What a Minibinder Needs at a Peptidase S24/S26A/S26B/S26C Domain

An exposed β-strand poses a double chemical problem. Its backbone needs hydrogen-bond partners in place of water, while its side chains, some greasy and some charged, each need a suitable neighbor. Such a strand runs through this site on the target, a peptidase S24/S26A/S26B/S26C domain-containing protein from Betaproteobacteria. All structures and outcomes here are computed predictions, untested by experiment.

Target sequence: MGADAGAAATRPREPTASSGFGSPGSDFTVRRIDLNDALIRHPQATFVMRAAGDAMAGAGVGSGDVLLVDRAVTPQHGHLVIARLNGELLCRRLVRQGGVIALETAETPAQRVLCNEAQPLEVWGVVTTVIRQLLT

Starting binder, 78 residues: MEEALRRHRRRLLDAGISEEDVADIIRQMREYVKRGPPPGEVQPLPEVHVRDKDGNWVLVFWYLDGDRLVMYILKVPN

Backbone model:
């Protein structure tokens, strides 16, 4: 009965295609997936960066991966963000929970930098997409 | 390297990007190859935002993977 909310299972007997190429009656529509439309919500606020090193490997960001970073997204707890720490841009997981604001690596154990008056949270943008090319 | 730039130039033109913008992108690629990527855990990639002949936003970015110059063209419909 699967996901069909209908009453009874219907025997899956479809008329076979008519003989020959170019069967009438139906057009097999093949639609290309438009990943730009699916992945880029704010084109003029989306930037591209490349990750180096393994600090965020546990979150699925490997060295050499390309990151789409959206500066119009409001950073929230659990987001991967590009943050500025000591003048450098770093990719970290944002922690905003229980009165704690921190930036964490995805290592074991995680390395955490607390954000406070002496080290304020400075988010440059939110990482929305990780792209890794497997056939190089 | 010149072969890669020729291929990228062709790809940019085929994507509907104007001759002027293509020339500027290729110039930026040459500068990037001379300087190399910046150091650090997160390396902003050189990128440009242009419009194609149909008015769509196009994001072009590139980087060095070893000695290979890689370019992506991302079109975002209006």
């Amino acid at each position: 009965m699967g996901a069909d909310a209908g009453a009874a299972a219907t025997r899956p007997r479809e008329p076979t295609a008519s003989s020959g190429f170019g069967s009438p009656g139906s057009d097999f529509t093949v639609r290309r997936i438009d990943l730009n439309d699916a992945l880029i919500r704010h084109p003029q606020a989306t930037f591209v960066m490349r990750a180096a090193g393994d600090a965020m490997a546990g979150a699925g960001v490997g060295s050499g991966d390309v990151l789409l970073v959206d500066r119009a997204v409001t950073p929230q707890h659990g987001h991967l963000v590009i943050a500025r720490l000591n003048g450098e841009l770093l990719c970290r997981r944002l922690v905003r929970q229980g009165g704690v604001i921190a930036l964490e690596t995805a290592e074991t154990p995680a390395q955490r930098v607390l954000c406070n008056e002496a080290q304020p949270l400075e988010v440059w943008g939110v990482v929305t997409t990780v792209i890794r090319q497997l056939l190089t | 390297m010149e072969e890669a730039l020729r291929r990228h130039r062709r790809r940019l033109l085929d994507a509907g990007i104007s001759e002027e913008d293509v020339a500027d992108i290729i110039r930026q690629m040459r500068e990037y190859v001379k300087r190399g990527p910046p150091p650090g855990e997160v390396q902003p990639l050189p990128e440009v935002h242009v419009r194609d002949k149909d008015g769509n936003w196009v994001l072009v970015f590139w980087y060095l993977d070893g000695d290979r110059l890689v370019m992506y063209i991302l079109k975002v419909p209006n």

The starting binder pairs its backbone with target Val48, Arg50 and Ala52, and lays a sheet across the neighboring surface. Every substitution is made in the binder, and each candidate is built from and compared with the best design so far.

1. Q: What happens with valine in place of Leu45 and methionine in place of Tyr63?

A: Predicted binding is essentially unchanged. Valine keeps the loop's backbone hydrogen bond to target Val48 and its packing against target Val48, Met49 and Arg50, but falls short of target Val66. Methionine covers target Arg50 and Val66 as tyrosine does, so an aromatic ring seems optional there. Neither substitution is kept.

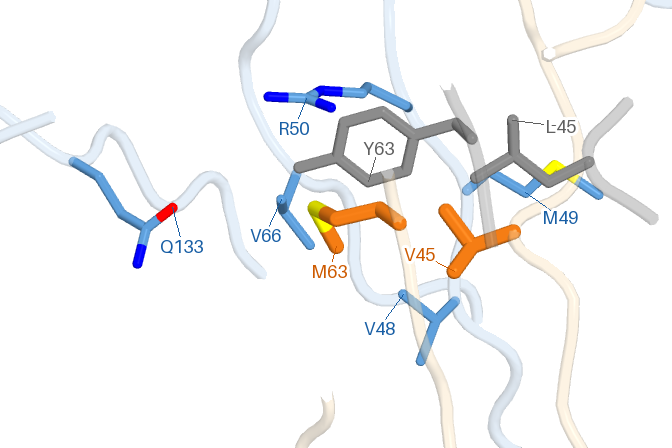
Binder Val45 and Met63 near target Val48, Met49, Arg50 and Val66, with old side chains gray, new ones orange and target residues blue. Only one of the repeated predictions is pictured each time, with dashes for its possible hydrogen bonds; a bond that most other predictions lack is treated as absent in the text.

2. Q: What about threonine in place of Phe61 and isoleucine in place of Arg68?

A: The modelled interface holds about level. On the third strand, the smaller threonine still meets target Val48 but loses target Val66, which binder Tyr72 now touches, perhaps in compensation. Position 68 only grazes the target with either side chain. The starting design stays.

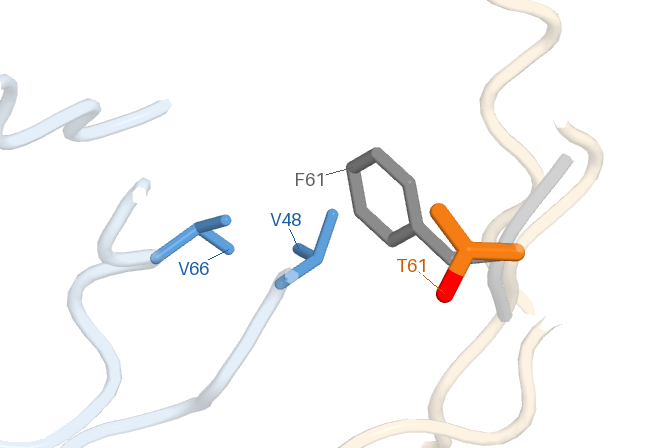
Threonine in place of binder Phe61, with target Val48 and Val66.

3. Q: How does the binder fare with tyrosine in place of both Asp65 and Val76?

A: It is predicted to bind worse. Asp65 forms a salt bridge with target Arg50, and Val76 rests against target Pro43. The candidate has no reliably modelled placement, so its contacts cannot be read. Lost charge pairing or added bulk could be responsible, and both substitutions are dropped.

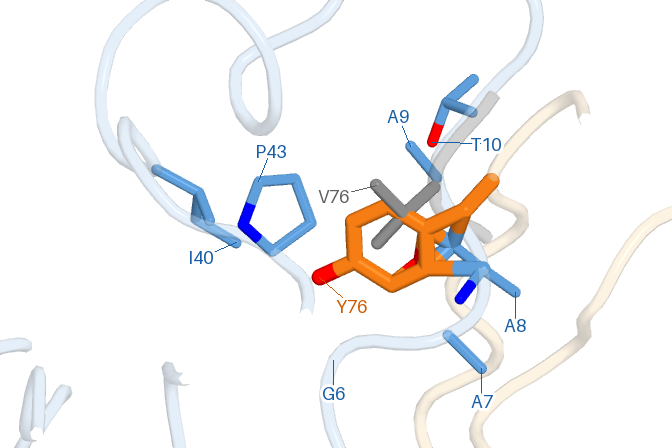
Tyrosine in place of binder Val76, with target Gly6 to Thr10, Ile40 and Pro43.

4. Q: What does valine in place of Leu45 do alone?

A: Predicted binding stays about the same. Position 45 again keeps its backbone bond and gives up target Val66, while binder Glu47 loses its hydrogen bond to the backbone of target Val48. Neither contact appears decisive, and the starting design remains.

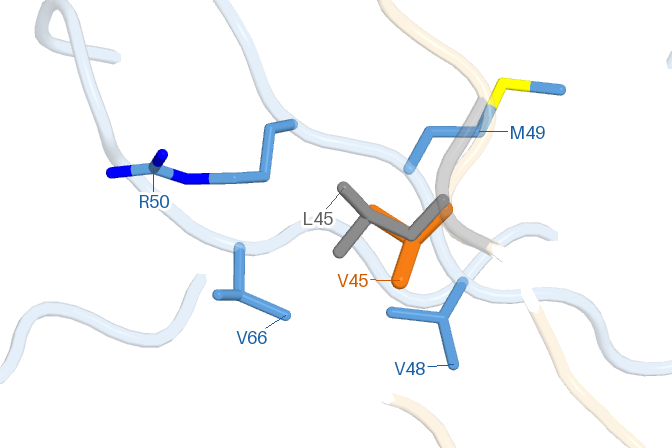
Valine in place of binder Leu45, with target Val48, Met49, Arg50 and Val66.

5. Q: What follows from valine in place of Glu47?

A: The modelled interface improves greatly. On the second strand, glutamate lies against target Phe47 and hydrogen-bonds to the backbone of target Val48. Valine keeps only the packing, but a nonpolar, strand-favoring residue plausibly suits an aromatic neighbor better than a carboxylate, which is costly to strip of water. Binder Pro44 now meets target Met49, and binder His49 engages target Pro43 and Gln44, although binder residues 63 and 64 lose contacts. This becomes the best design so far.

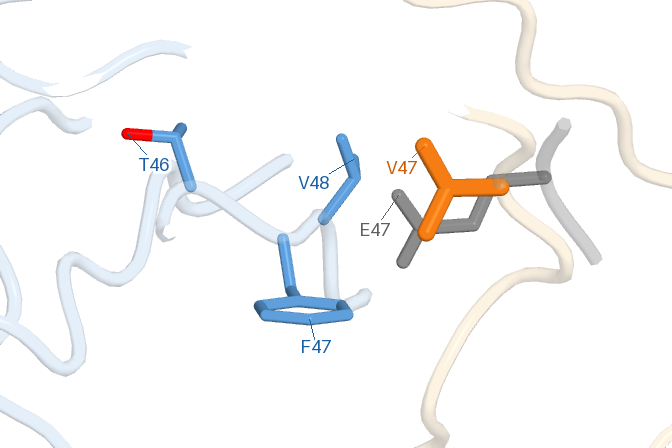
Valine in place of binder Glu47, with target Thr46, Phe47 and Val48.

6. Q: What comes of glutamate in place of Pro38 and lysine in place of His49?

A: Predicted binding is sharply reduced. Loop position 38 makes no lasting target contact in either form. His49 hydrogen-bonds to the backbone of target Pro43 and Thr46 and packs against target Gln44 and Phe47; flexible lysine holds none of these. Binder Val47 also leaves target Phe47. Losing histidine is the likelier cause, though removing proline could loosen the loop. Both substitutions are discarded.

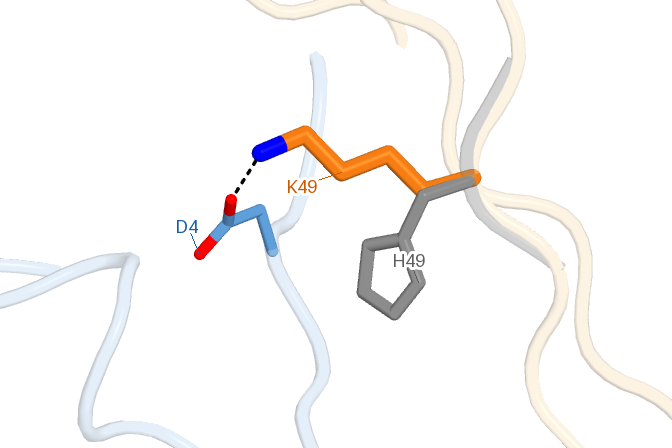
Lysine in place of binder His49, with the old binder laid onto the new pose and target Asp4 drawn.

7. Q: What is the effect of valine in place of Leu45 together with alanine in place of Val48?

A: Predicted binding is improved. Position 45 keeps the same partners, and binder position 48 has no steady ones before or after. The gains lie elsewhere: binder Phe61 and Tyr63 reach target Val66, and the backbone of binder Leu64 bonds to target Arg50. The sheet may settle differently, but neither substitution is tested alone in this background. Both are carried forward.

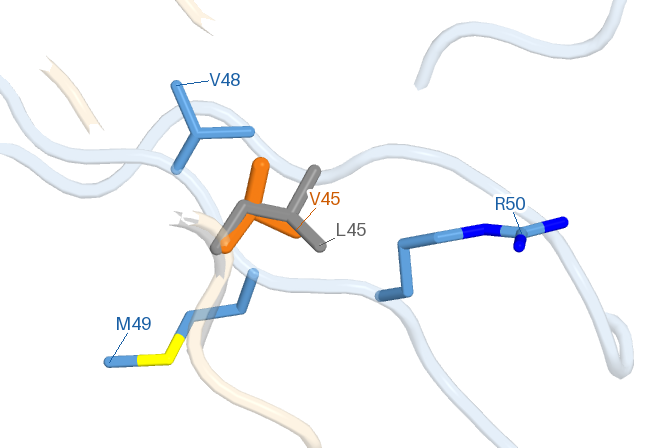
Valine in place of binder Leu45, beside target Val48, Met49 and Arg50.

8. Q: How about isoleucine in place of Glu41 and aspartate in place of Val45?

A: The pair is predicted to destabilize the complex severely, and no dependable pose emerges. Isoleucine cannot reproduce the salt bridge from Glu41 to target Arg92, and aspartate would put a charge against target Val48 and Met49. Either could be costly, and neither is kept.

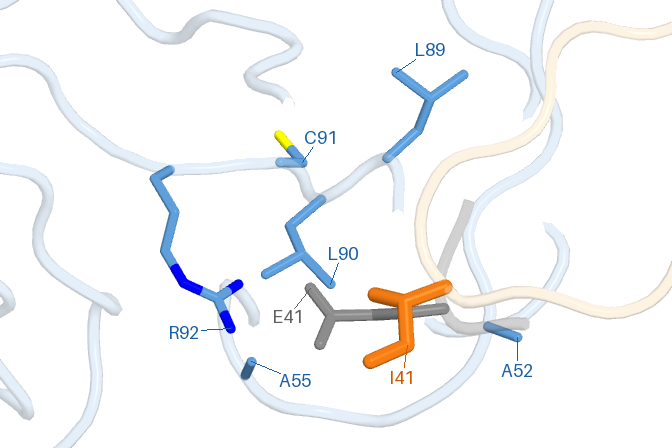
Isoleucine in place of binder Glu41, laid onto the earlier design's pose, with target Ala52, Ala55 and Leu89 to Arg92.

9. Q: What results from lysine in place of Glu41 and proline in place of Leu74?

A: The modelled interface deteriorates badly. Lysine keeps the backbone bond to target Ala52 and the packing on target Leu90, but cannot pair with positive target Arg92. Proline, a poor fit for most strands, trades packing on target Asn36 and Ile40 for target Leu35 and a backbone bond to Asn36. The binder shifts, and its Val47 leaves target Phe47. The two effects cannot be separated, and the pair is dropped.

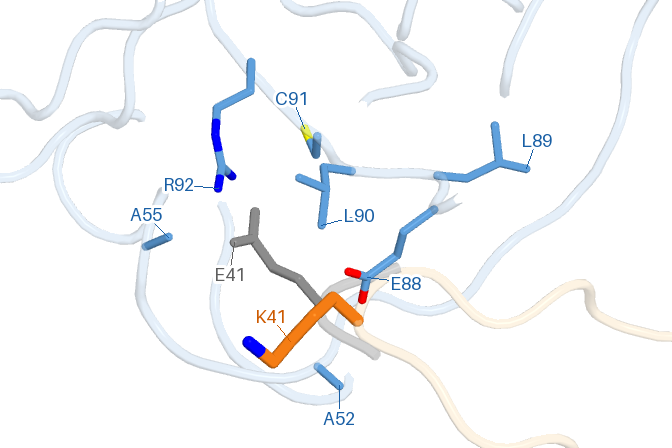
Lysine in place of binder Glu41, with target Ala52, Ala55 and Glu88 to Arg92.

10. Q: What does methionine in place of Val76 bring?

A: It is computed to be unfavorable. On the fourth strand, methionine keeps valine's contacts with target Ile40 and Pro43 and adds target Asn36. However, binder Leu74 loses target Ile40, and binder Phe61 loses target Val66. The longer side chain may crowd its neighbors, so Val76 stays.

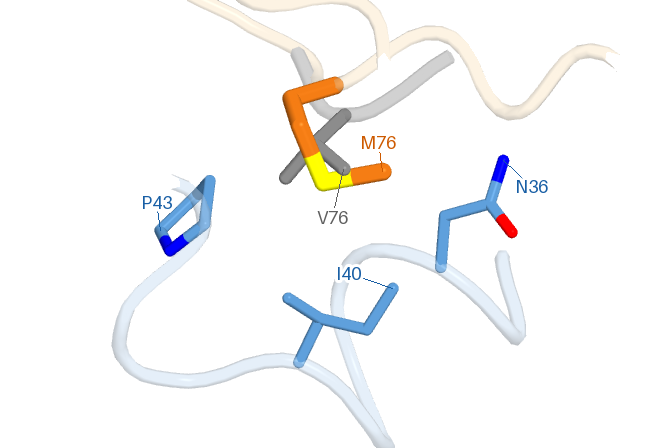
Methionine in place of binder Val76, with target Asn36, Ile40 and Pro43.

11. Q: What happens with isoleucine in place of Leu74?

A: The candidate is predicted to bind worse. Both isomers touch target Asn36 and Ile40, but binder Pro77 loses target Asp37. Branching closer to the backbone may disturb how the end of this strand lies. Leucine is retained.

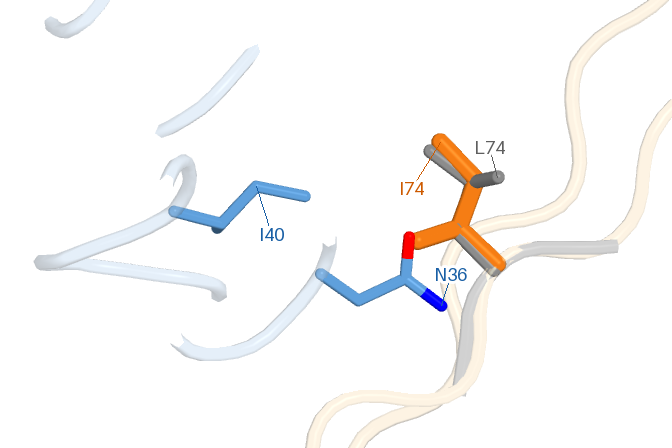
Isoleucine in place of binder Leu74, with target Asn36 and Ile40.

12. Q: What about leucine in place of Val45 and lysine in place of His49?

A: Predicted binding falls steeply. Leucine reaches target Val66, but lysine only brushes target Pro43 and Gln44, losing histidine's hold on target Thr46 and Phe47. Binder Val47 also loses target Phe47, as in candidate 6, and a regained salt bridge from binder Asp65 to target Arg50 does not compensate. The repetition points toward Lys49, though it is never tested alone. Neither substitution is kept.

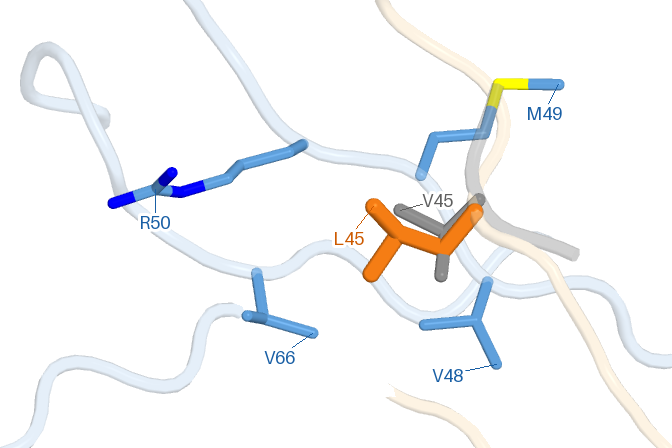
Leucine in place of binder Val45, with target Val48, Met49, Arg50 and Val66.

13. Q: How do asparagine in place of Glu41 and leucine in place of Tyr72 fare?

A: Together they are computed to be strongly unfavorable. Asparagine preserves the contacts with target Ala52 and Leu90, but exchanges the salt bridge to target Arg92 for a hydrogen bond to target Glu88. Leucine, lacking a hydroxyl, loses tyrosine's bond to target Gln133. Either polar loss could matter, and both original residues stay.

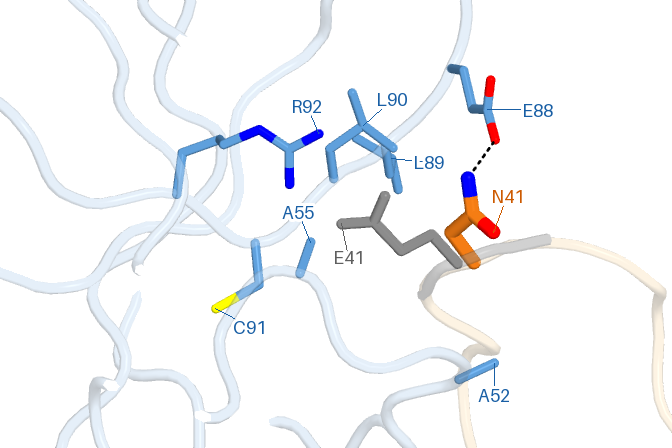
Asparagine in place of binder Glu41, with target Ala52, Ala55 and Glu88 to Arg92.

14. Q: What follows from isoleucine in place of Val47 and arginine in place of Leu74?

A: The candidate is predicted to bind much worse. Isoleucine keeps target Phe47 but loses target Val48. Arginine keeps target Asn36 but loses nonpolar target Ile40, an unlikely partner for a charged group, and binder Pro77 parts from target Asp34 and Asp37. Each substitution's share is unknown, and both are set aside.

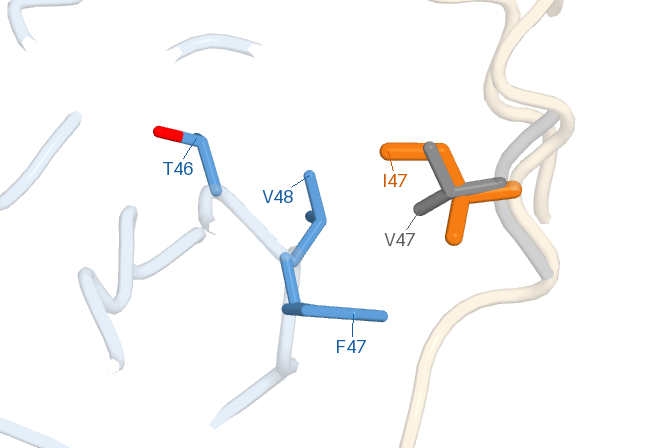
Isoleucine in place of binder Val47, with target Thr46, Phe47 and Val48.

15. Q: What is the effect of leucine in place of Lys75?

A: Predicted binding is reduced. This fourth-strand position bonds to target Asn36 through its backbone with either side chain, so the contacts do not explain the result. Lysine stays.

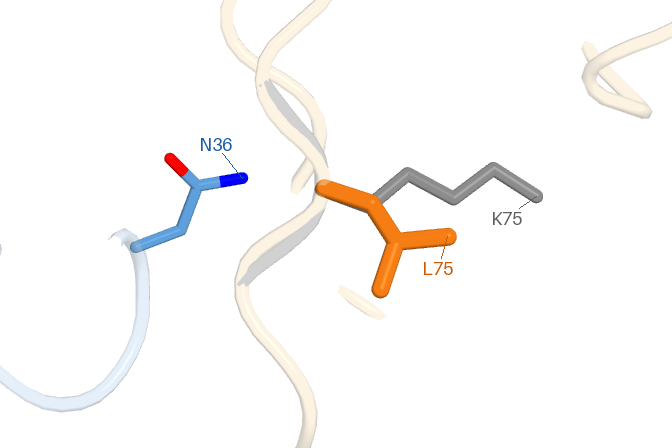
Leucine in place of binder Lys75, with target Asn36.

16. Q: What comes of lysine in place of Gln28 and methionine in place of Tyr63?

A: The pair is predicted to stabilize the complex. Position 28, in the second helix, has no steady target contact either way, and methionine takes over tyrosine's packing on target Arg50 and Val66. Binder Phe61, Leu64 and Pro77 even lose contacts, leaving the gain unexplained. Neither substitution can be credited alone, and both are kept.

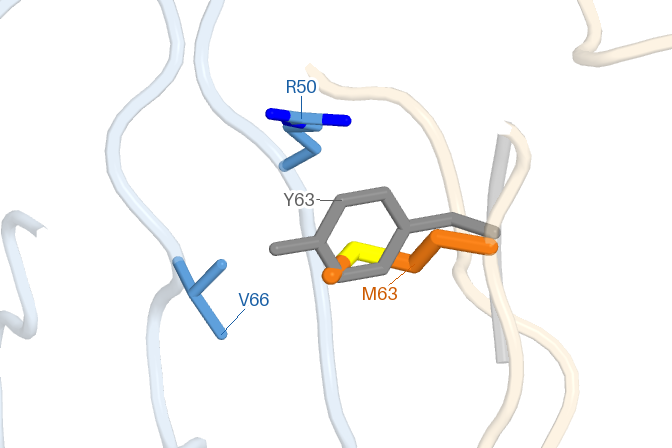
Methionine in place of binder Tyr63, with target Arg50 and Val66.

Candidate 16 is the best overall, carrying Lys28, Val45, Val47, Ala48 and Met63. Its interface is modelled with confidence, and it is predicted to bind far better than the starting design.

Final binder: MEEALRRHRRRLLDAGISEEDVADIIRKMREYVKRGPPPGEVQPVPVAHVRDKDGNWVLVFWMLDGDRLVMYILKVPN

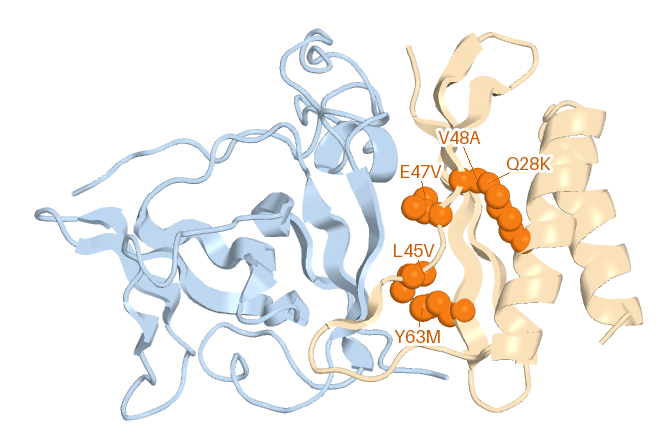
The final complex, with the target pale blue, the binder pale orange and side chains that differ from the start as orange spheres.

For this target, the predictions favor backbone pairing from binder positions 41, 43 and 45 to target Ala52, Arg50 and Val48, flanked by nonpolar packing. Binder Val42, never varied, sits against target Met49, Ile82 and Leu89 to Cys91. The clearest single gain is valine at binder position 47, against target Phe47. Binder position 45 accepts valine or leucine, and position 63 methionine or tyrosine, with the first of each in the best design. Binder Leu74 and Val76 suit the patch around target Ile40.

Paired substitutions suggest keeping binder Glu41 opposite target Arg92, and the compact, hydrogen-bonding ring of binder His49 beside target Thr46 and Phe47. In the binder, the predictions argue against glutamate at 47, isoleucine at 74, leucine at 75 and longer side chains at 76, and less certainly against lysine at 49 or a charge at 45 or 74.